Mutating a nanobody against a putative bacterial arylsulfate sulfotransferase-like protein

The target sequence is: MRKHSVKIAGHQTSITLEDEFWAALQSIARTRAQTINDLVTEIDEGRGDHNLSSALRVFVLKTIQGNAQ

The starting nanobody is: QVQLQESGGGLVQPGSSLRLSCAASGFTFDDYSMHWVRQAPGKGPEWVSIISSDGELTNYATSVKGRFSISRDNPSKTLYLQMNSLRPEDSAVYYCARLVLGYFGNPDNIKLYYRGQGTQVTVSS

In silico complex, binder last:
Amino acid sequence: MRKHSVKIAGHQTSITLEDEFWAALQSIARTRAQTINDLVTEIDEGRGDHNLSSALRVFVLKTIQGNAQ
Amino acid sequence: QVQLQESGGGLVQPGSSLRLSCAASGFTFDDYSMHWVRQAPGKGPEWVSIISSDGELTNYATSVKGRFSISRDNPSKTLYLQMNSLRPEDSAVYYCARLVLGYFGNPDNIKLYYRGQGTQVTVSS
Repeated sequence: MRKHSVKIAGHQTSITLEDEFWAALQSIARTRAQTINDLVTEIDEGRGDHNLSSALRVFVLKTIQGNAQ
Repeated sequence: QVQLQESGGGLVQPGSSLRLSCAASGFTFDDYSMHWVRQAPGKGPEWVSIISSDGELTNYATSVKGRFSISRDNPSKTLYLQMNSLRPEDSAVYYCARLVLGYFGNPDNIKLYYRGQGTQVTVSS
């Protein structure tokens, strides 16, 4: 699990994620033709009261589940 | 407050070209990916294209690839869609959009987004 610096809507912050989840986010961003920052920004805006790392893990899980089905 | 205003639609013949514009205000346009989404009568919204915040990455729905070109001008806070070789099946209201995916977002789901009023494109022989 490593700390990753991201820029969310112009603001620098950091997230802590397992290497596997970070790599999956990078792959999803590439497939969507987005930068990792742009994708994280879209997820962050709609996360409600969930912390960002949790929202990112759940997003990755649901994307993989949708692709497998 | 986020405001998006689409323009440039019209009634054209098959094979024609149109260029849509979208003026953005109320947010830092340069920090967001932008999308085009279209909706034909009686159908759900259909994703058309994306451009990254810096303008370097683009992608298109298969139905428009090779005919449509998305671009942006960050200094003027404007998004564009160049539509060439228009077909009757391209007829729809076109929206520029800033997507919100969120905790329960699905990358294939466009249920939550900021959009304008749309601009009508009608392709009729």

Numbering is sequential along each chain. The site centres on an acidic helical surface bearing target Asp38, Glu42 and Glu45, beside a loop containing Gln34. Binder Ser33 and Ser53 meet target Asp38, while the binder's long CDR3 loop runs past target Glu42 and Glu45 to Phe59.

All structures and binding effects here come from prediction rather than measurement. Each step mutates the best binder so far, called the template.

In step 1, the p.Ser33Thr + p.Tyr103His mutant is predicted to bind far less avidly than the template. Binder Ser33 normally hydrogen-bonds to target Gln34 and Asp38, and Tyr103 lies against target Arg47, His50, Ala55 and Val58. The mutant cannot be placed reliably, so either disturbance may be responsible. The template stays.

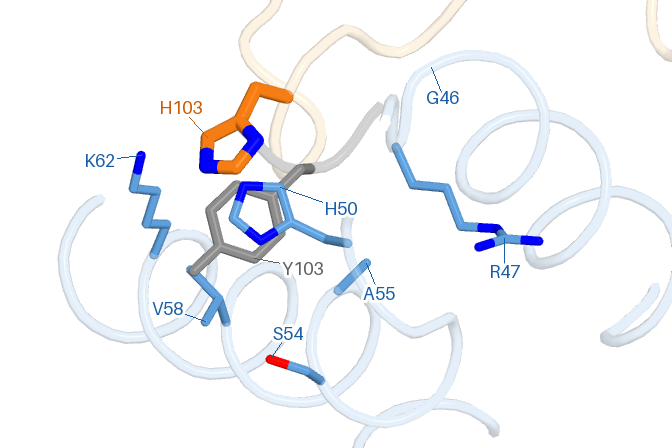
The p.Tyr103His mutation (old side chain gray, new orange) is shown with target Arg47, His50, Ala55 and Val58 (blue). Only one of the repeated predictions is pictured each time, with dashes for its possible hydrogen bonds; the text counts only contacts that most of the models share.

In step 2, the p.Leu99Asp + p.Tyr103Asn variant is expected to bind less tightly, and is dropped. Binder Asp99 brings negative charge against target Glu42 and Glu45, which suggests repulsion. Asn103 gives up the tyrosine's contacts and only grazes target Gly66. The binder shifts, and despite some new contacts its Leu101 loses a backbone hydrogen bond to target Glu42.

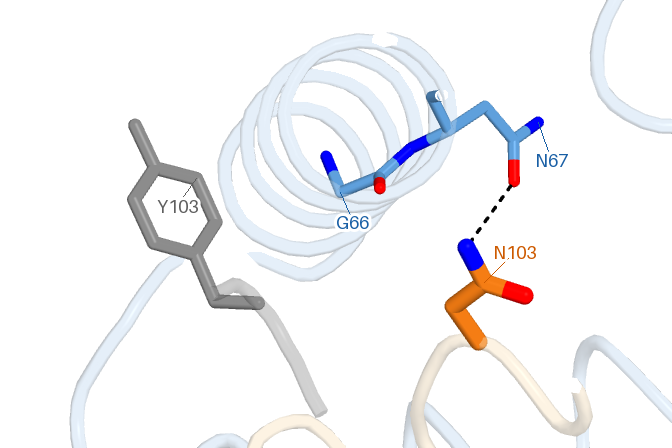
Target Gly66 and Asn67 appear with p.Tyr103Asn, the old binder overlaid on the new pose.

In step 3, where p.Ser33Gly + p.Phe104Leu is made, predicted affinity slips, and the template stands. Glycine cannot supply the serine's hydrogen bonds to target Gln34 and Asp38, and binder Tyr114 loses its bond to target Glu45. Binder position 104 makes little contact either way, so position 33 is the likelier cause.

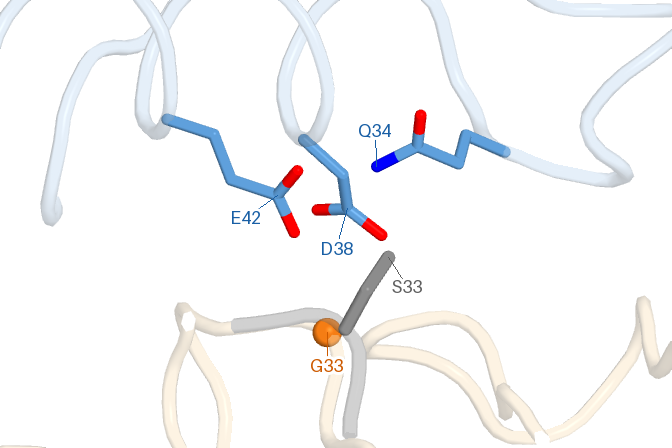
The p.Ser33Gly site is shown with target Gln34, Asp38 and Glu42.

In step 4, the p.Ser33Ala + p.Leu99Lys mutant is predicted to bind much as the template does, and is not kept. Binder Ala33 loses the hydrogen bonds but still rests against target Asp38. Lys99 meets target Glu42, though it also nears the positive target Arg32. Attraction to the acidic surface may offset the losses, which include hydrogen bonds from binder His35 and Tyr114.

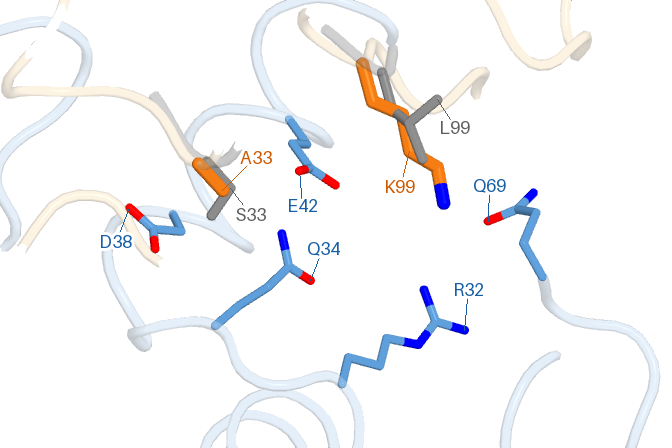
The p.Ser33Ala + p.Leu99Lys pair appears with target Arg32, Gln34, Asp38 and Glu42.

In step 5, the p.Ile50Trp + p.Tyr103Asn variant is expected to bind far less tightly, and is discarded. No dependable structure emerges. Tryptophan may be too bulky where binder Ile50 meets target Gln34, while asparagine removes the aromatic ring at binder position 103.

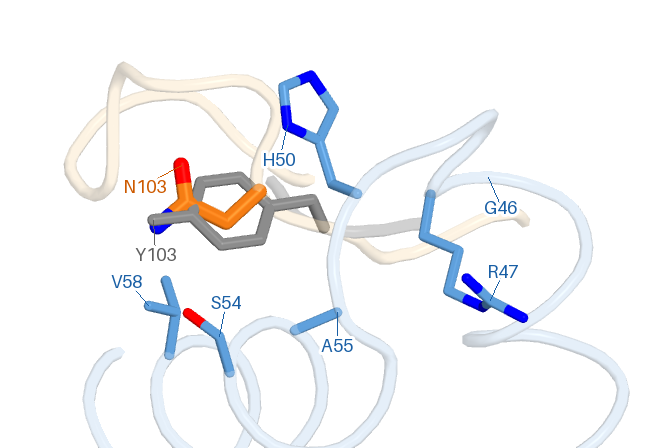
The p.Tyr103Asn site is drawn with target Gly46, Arg47, His50 and Val58.

In step 6, where p.Ser52Phe + p.Phe104Glu is made, computed affinity falls steeply, so the template remains. Binder Ser52 only brushes target Ala33 and Asp38, as Phe104 does target His50 and Lys62. These light contacts do not explain the fall, and the variant's placement is uncertain, though crowding by the new phenylalanine is possible.

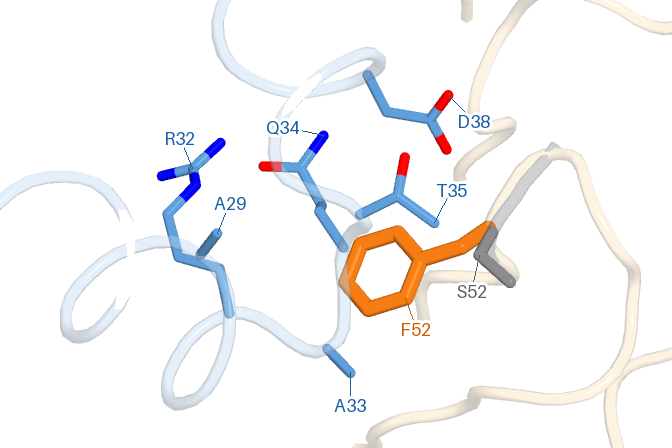
The p.Ser52Phe mutation, overlaid on the earlier pose, appears with target Ala33, Gln34, Thr35 and Asp38.

In step 7, the p.Asp31Ser + p.Ser53Asp mutant is predicted to bind far less avidly, and is rejected. In the template, Asp31 hydrogen-bonds to the backbone of target Gly10, and Ser53 to target Asp38. The mutant has no trustworthy pose, but replacing a hydroxyl with a carboxylate beside that acid plausibly turns attraction into repulsion.

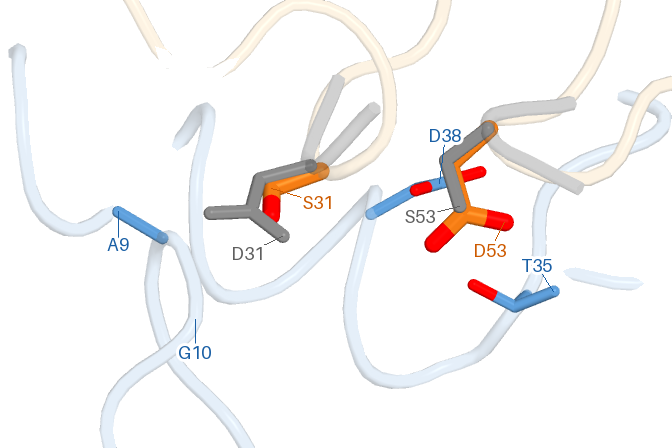
Target Ala9, Gly10, Thr35 and Asp38 accompany p.Asp31Ser + p.Ser53Asp.

In step 8, the p.Asn59Leu + p.Leu101Ile variant is expected to bind more tightly, and becomes the template. Binder Asn59 hardly reaches the target, whereas leucine settles against target Arg32, whose long side chain offers nonpolar surface. Binder Ile101 keeps the backbone bond to target Glu42 and the packing against target Ile43 and Phe59. The added contact may explain the gain, but neither mutation is tested alone.

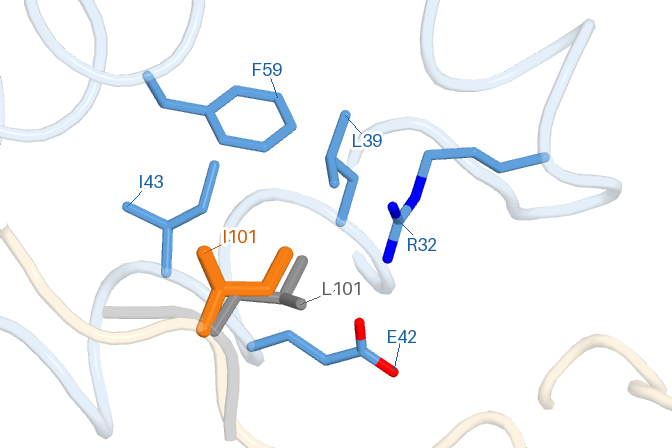
The p.Leu101Ile site is shown with target Leu39, Glu42, Ile43 and Phe59.

In step 9, where p.Leu57Gln + p.Pro107Arg is made, predicted affinity climbs, and both mutations carry forward. Binder Gln57 stays against target Ala33, and its amide adds a hydrogen bond to the backbone of target Gln34. Binder Pro107, by now resting on target Lys62, gives way to an arginine without lasting contact. The new bond is thus the more visible explanation.

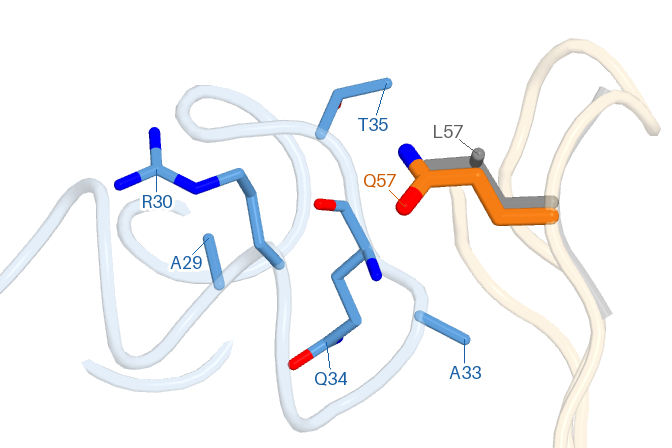
The p.Leu57Gln mutation appears with target Ala33, Gln34 and Thr35.

In step 10, the p.Asp31Tyr + p.Val100Lys mutant is predicted to bind less avidly, and is dropped. Binder Tyr31 covers target Ala9 and Gly10 but forfeits the hydrogen bond. Lysine might seem suited to target Glu45, yet it loses the valine's packing there and finds no stable partner. Binder Ile101 also loses its backbone bond to target Glu42.

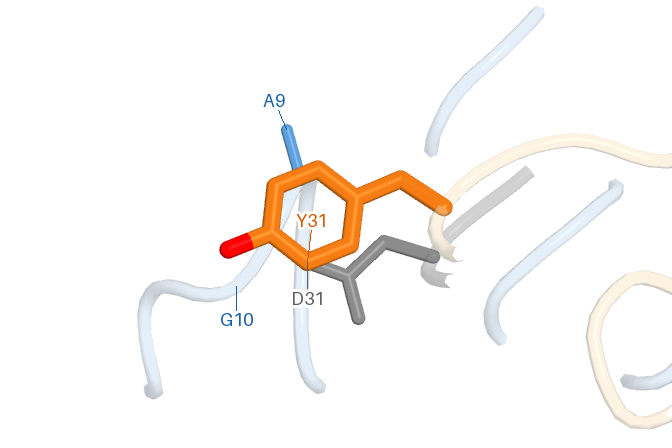
Target Ala9 and Gly10 are drawn with p.Asp31Tyr.

In step 11, the p.Asp31Asn + p.Leu99Ala variant is expected to bind more tightly, and becomes the template. Binder Asn31 hydrogen-bonds to the backbone of target Ala9 instead of Gly10, perhaps because an amide can donate as well as accept. Ala99, like the leucine, only skims target Glu42. Binder Ser33 regains packing on target Gln34, while Tyr32 leaves target Ala9. Either mutation could account for the gain.

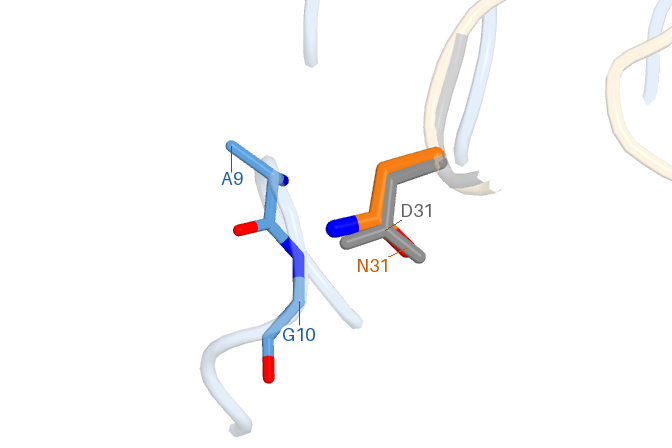
The p.Asp31Asn site is shown with target Ala9 and Gly10.

In step 12, where p.Asp108Val + p.Tyr113Pro is made, computed affinity is roughly preserved, and the template stays. Binder Val108 lies against target Phe59 and Lys62, where aspartate only grazes the lysine. Binder position 113 has no persistent contact in either form. The extra packing brings no evident net benefit.

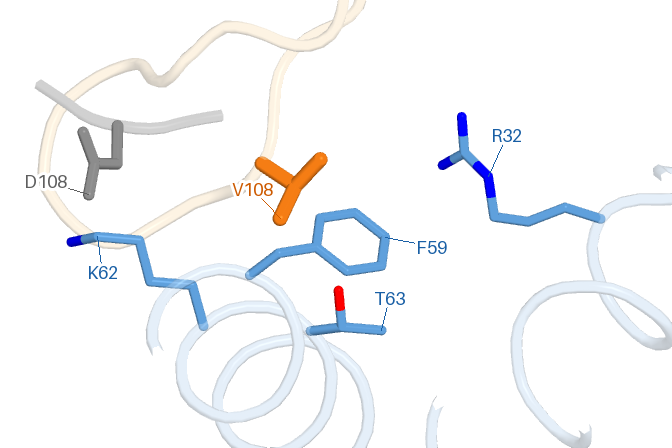
Target Phe59, Lys62 and Thr63 appear with p.Asp108Val, the old binder overlaid on the new pose.

In step 13, the p.Tyr103Pro + p.Lys111Arg mutant is predicted to bind much as the template does, and is not adopted. Binder Tyr103 now only brushes target Gly46, as does proline, so there is probably little to lose. Binder Arg111 gains a salt bridge to target Glu42 but remains near the like-charged target Arg32. Binder Asn109 adds hydrogen bonds, also without apparent net gain.

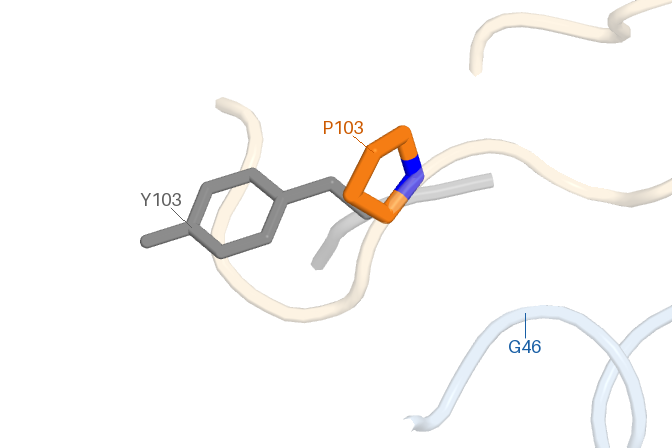
The p.Tyr103Pro mutation is drawn with target Gly46.

In step 14, the p.Tyr103Pro + p.Asp108Val variant is expected to bind about as well as the template, which is retained. Before and after, these positions make only glancing contact with target Gly46 and Lys62, respectively. Binder Asn106 gains a backbone bond to that lysine, but both mutated sites appear peripheral.

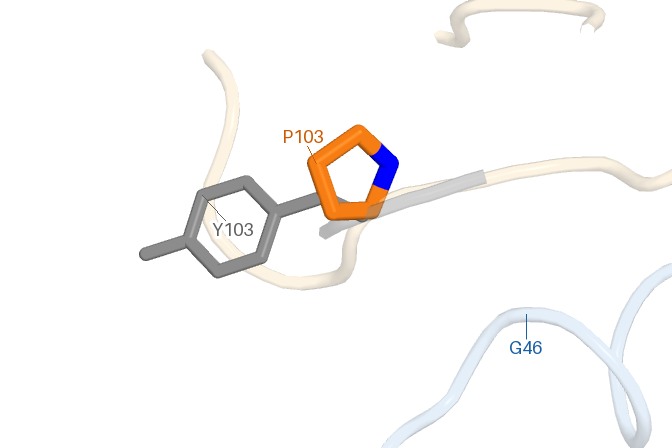
Target Gly46 is shown beside p.Tyr103Pro.

In step 15, where p.Ser53Gly + p.Ile101Leu is made, predicted affinity drops sharply, and the pair is discarded. Binder Gly53 keeps its backbone bond to target Asp38 but lacks the hydroxyl's bond, and Tyr114 loses its bond to target Glu45. Leu101 contacts the same residues as isoleucine. The missing hydroxyl is the likelier cause, although partly undoing step 8 may contribute.

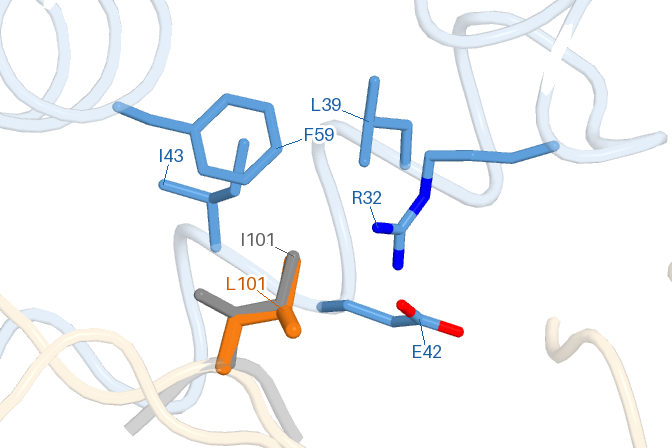
The p.Ile101Leu site appears with target Leu39, Glu42, Ile43 and Phe59.

In step 16, the p.Ile50Gln + p.Phe104Trp mutant is predicted to bind less avidly, and the template stands. Binder Gln50 hydrogen-bonds to the backbone of target Arg32, but both it and Ser33 cease to pack against target Gln34. Binder Phe104 now rests on target Val58, a contact tryptophan fails to hold. The lost packing seems to outweigh the new bond.

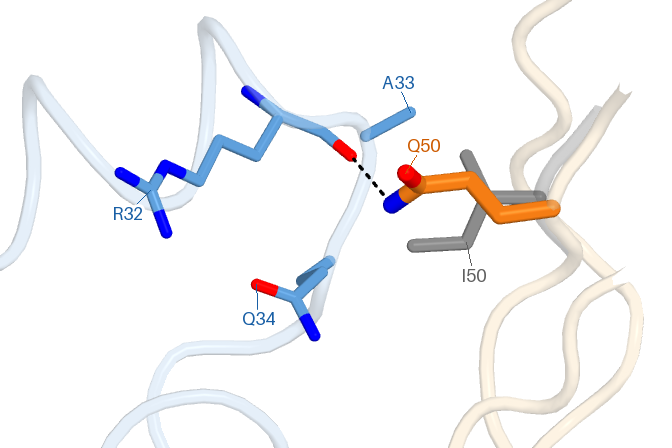
The p.Ile50Gln mutation is shown with target Arg32, Ala33 and Gln34.

The best design is the template from step 11, carrying p.Asp31Asn + p.Leu57Gln + p.Asn59Leu + p.Leu99Ala + p.Leu101Ile + p.Pro107Arg. Its interface is modelled with confidence, and it is predicted to bind far better than the starting nanobody.

Its sequence is: QVQLQESGGGLVQPGSSLRLSCAASGFTFDNYSMHWVRQAPGKGPEWVSIISSDGEQTLYATSVKGRFSISRDNPSKTLYLQMNSLRPEDSAVYYCARAVIGYFGNRDNIKLYYRGQGTQVTVSS

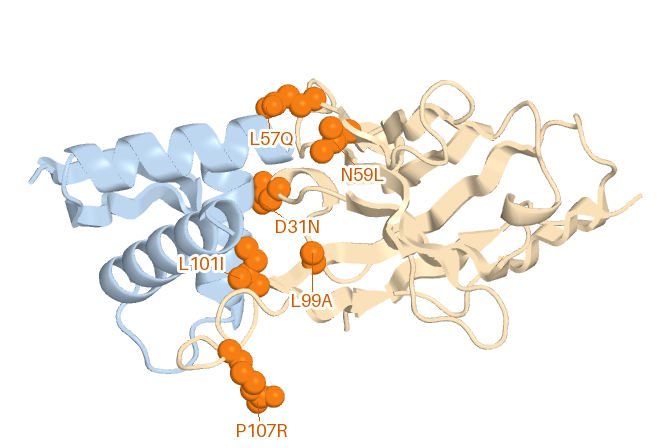
The final complex shows the target in pale blue and the binder in pale orange, with mutated side chains as orange spheres.

Against this target, the predictions favor small hydrogen-bonding side chains facing target Asp38: serine at binder positions 53 and 33, although alanine at 33 is tolerated alongside Lys99. They favor neutral amides at binder positions 31 and 57, which reach the backbone of the target's loops. Aliphatic binder residues supply the packing, with Ile50 on target Gln34, Leu59 on target Arg32, Val100 on target Glu45, and Ile101 on target Ile43 and Phe59 while its backbone holds target Glu42. Binder Arg98 and Tyr114 provide polar partners for target Glu45, though neither is varied, and positions 103 and 108 tolerate the changes tried in the final template.

Because the mutations come in pairs, these preferences remain inferences. The predictions disfavor acids at binder positions 53 and 99 beside the acidic helix, glycine in place of the bonding serines, and large aromatic rings at binder positions 31, 50 and 52.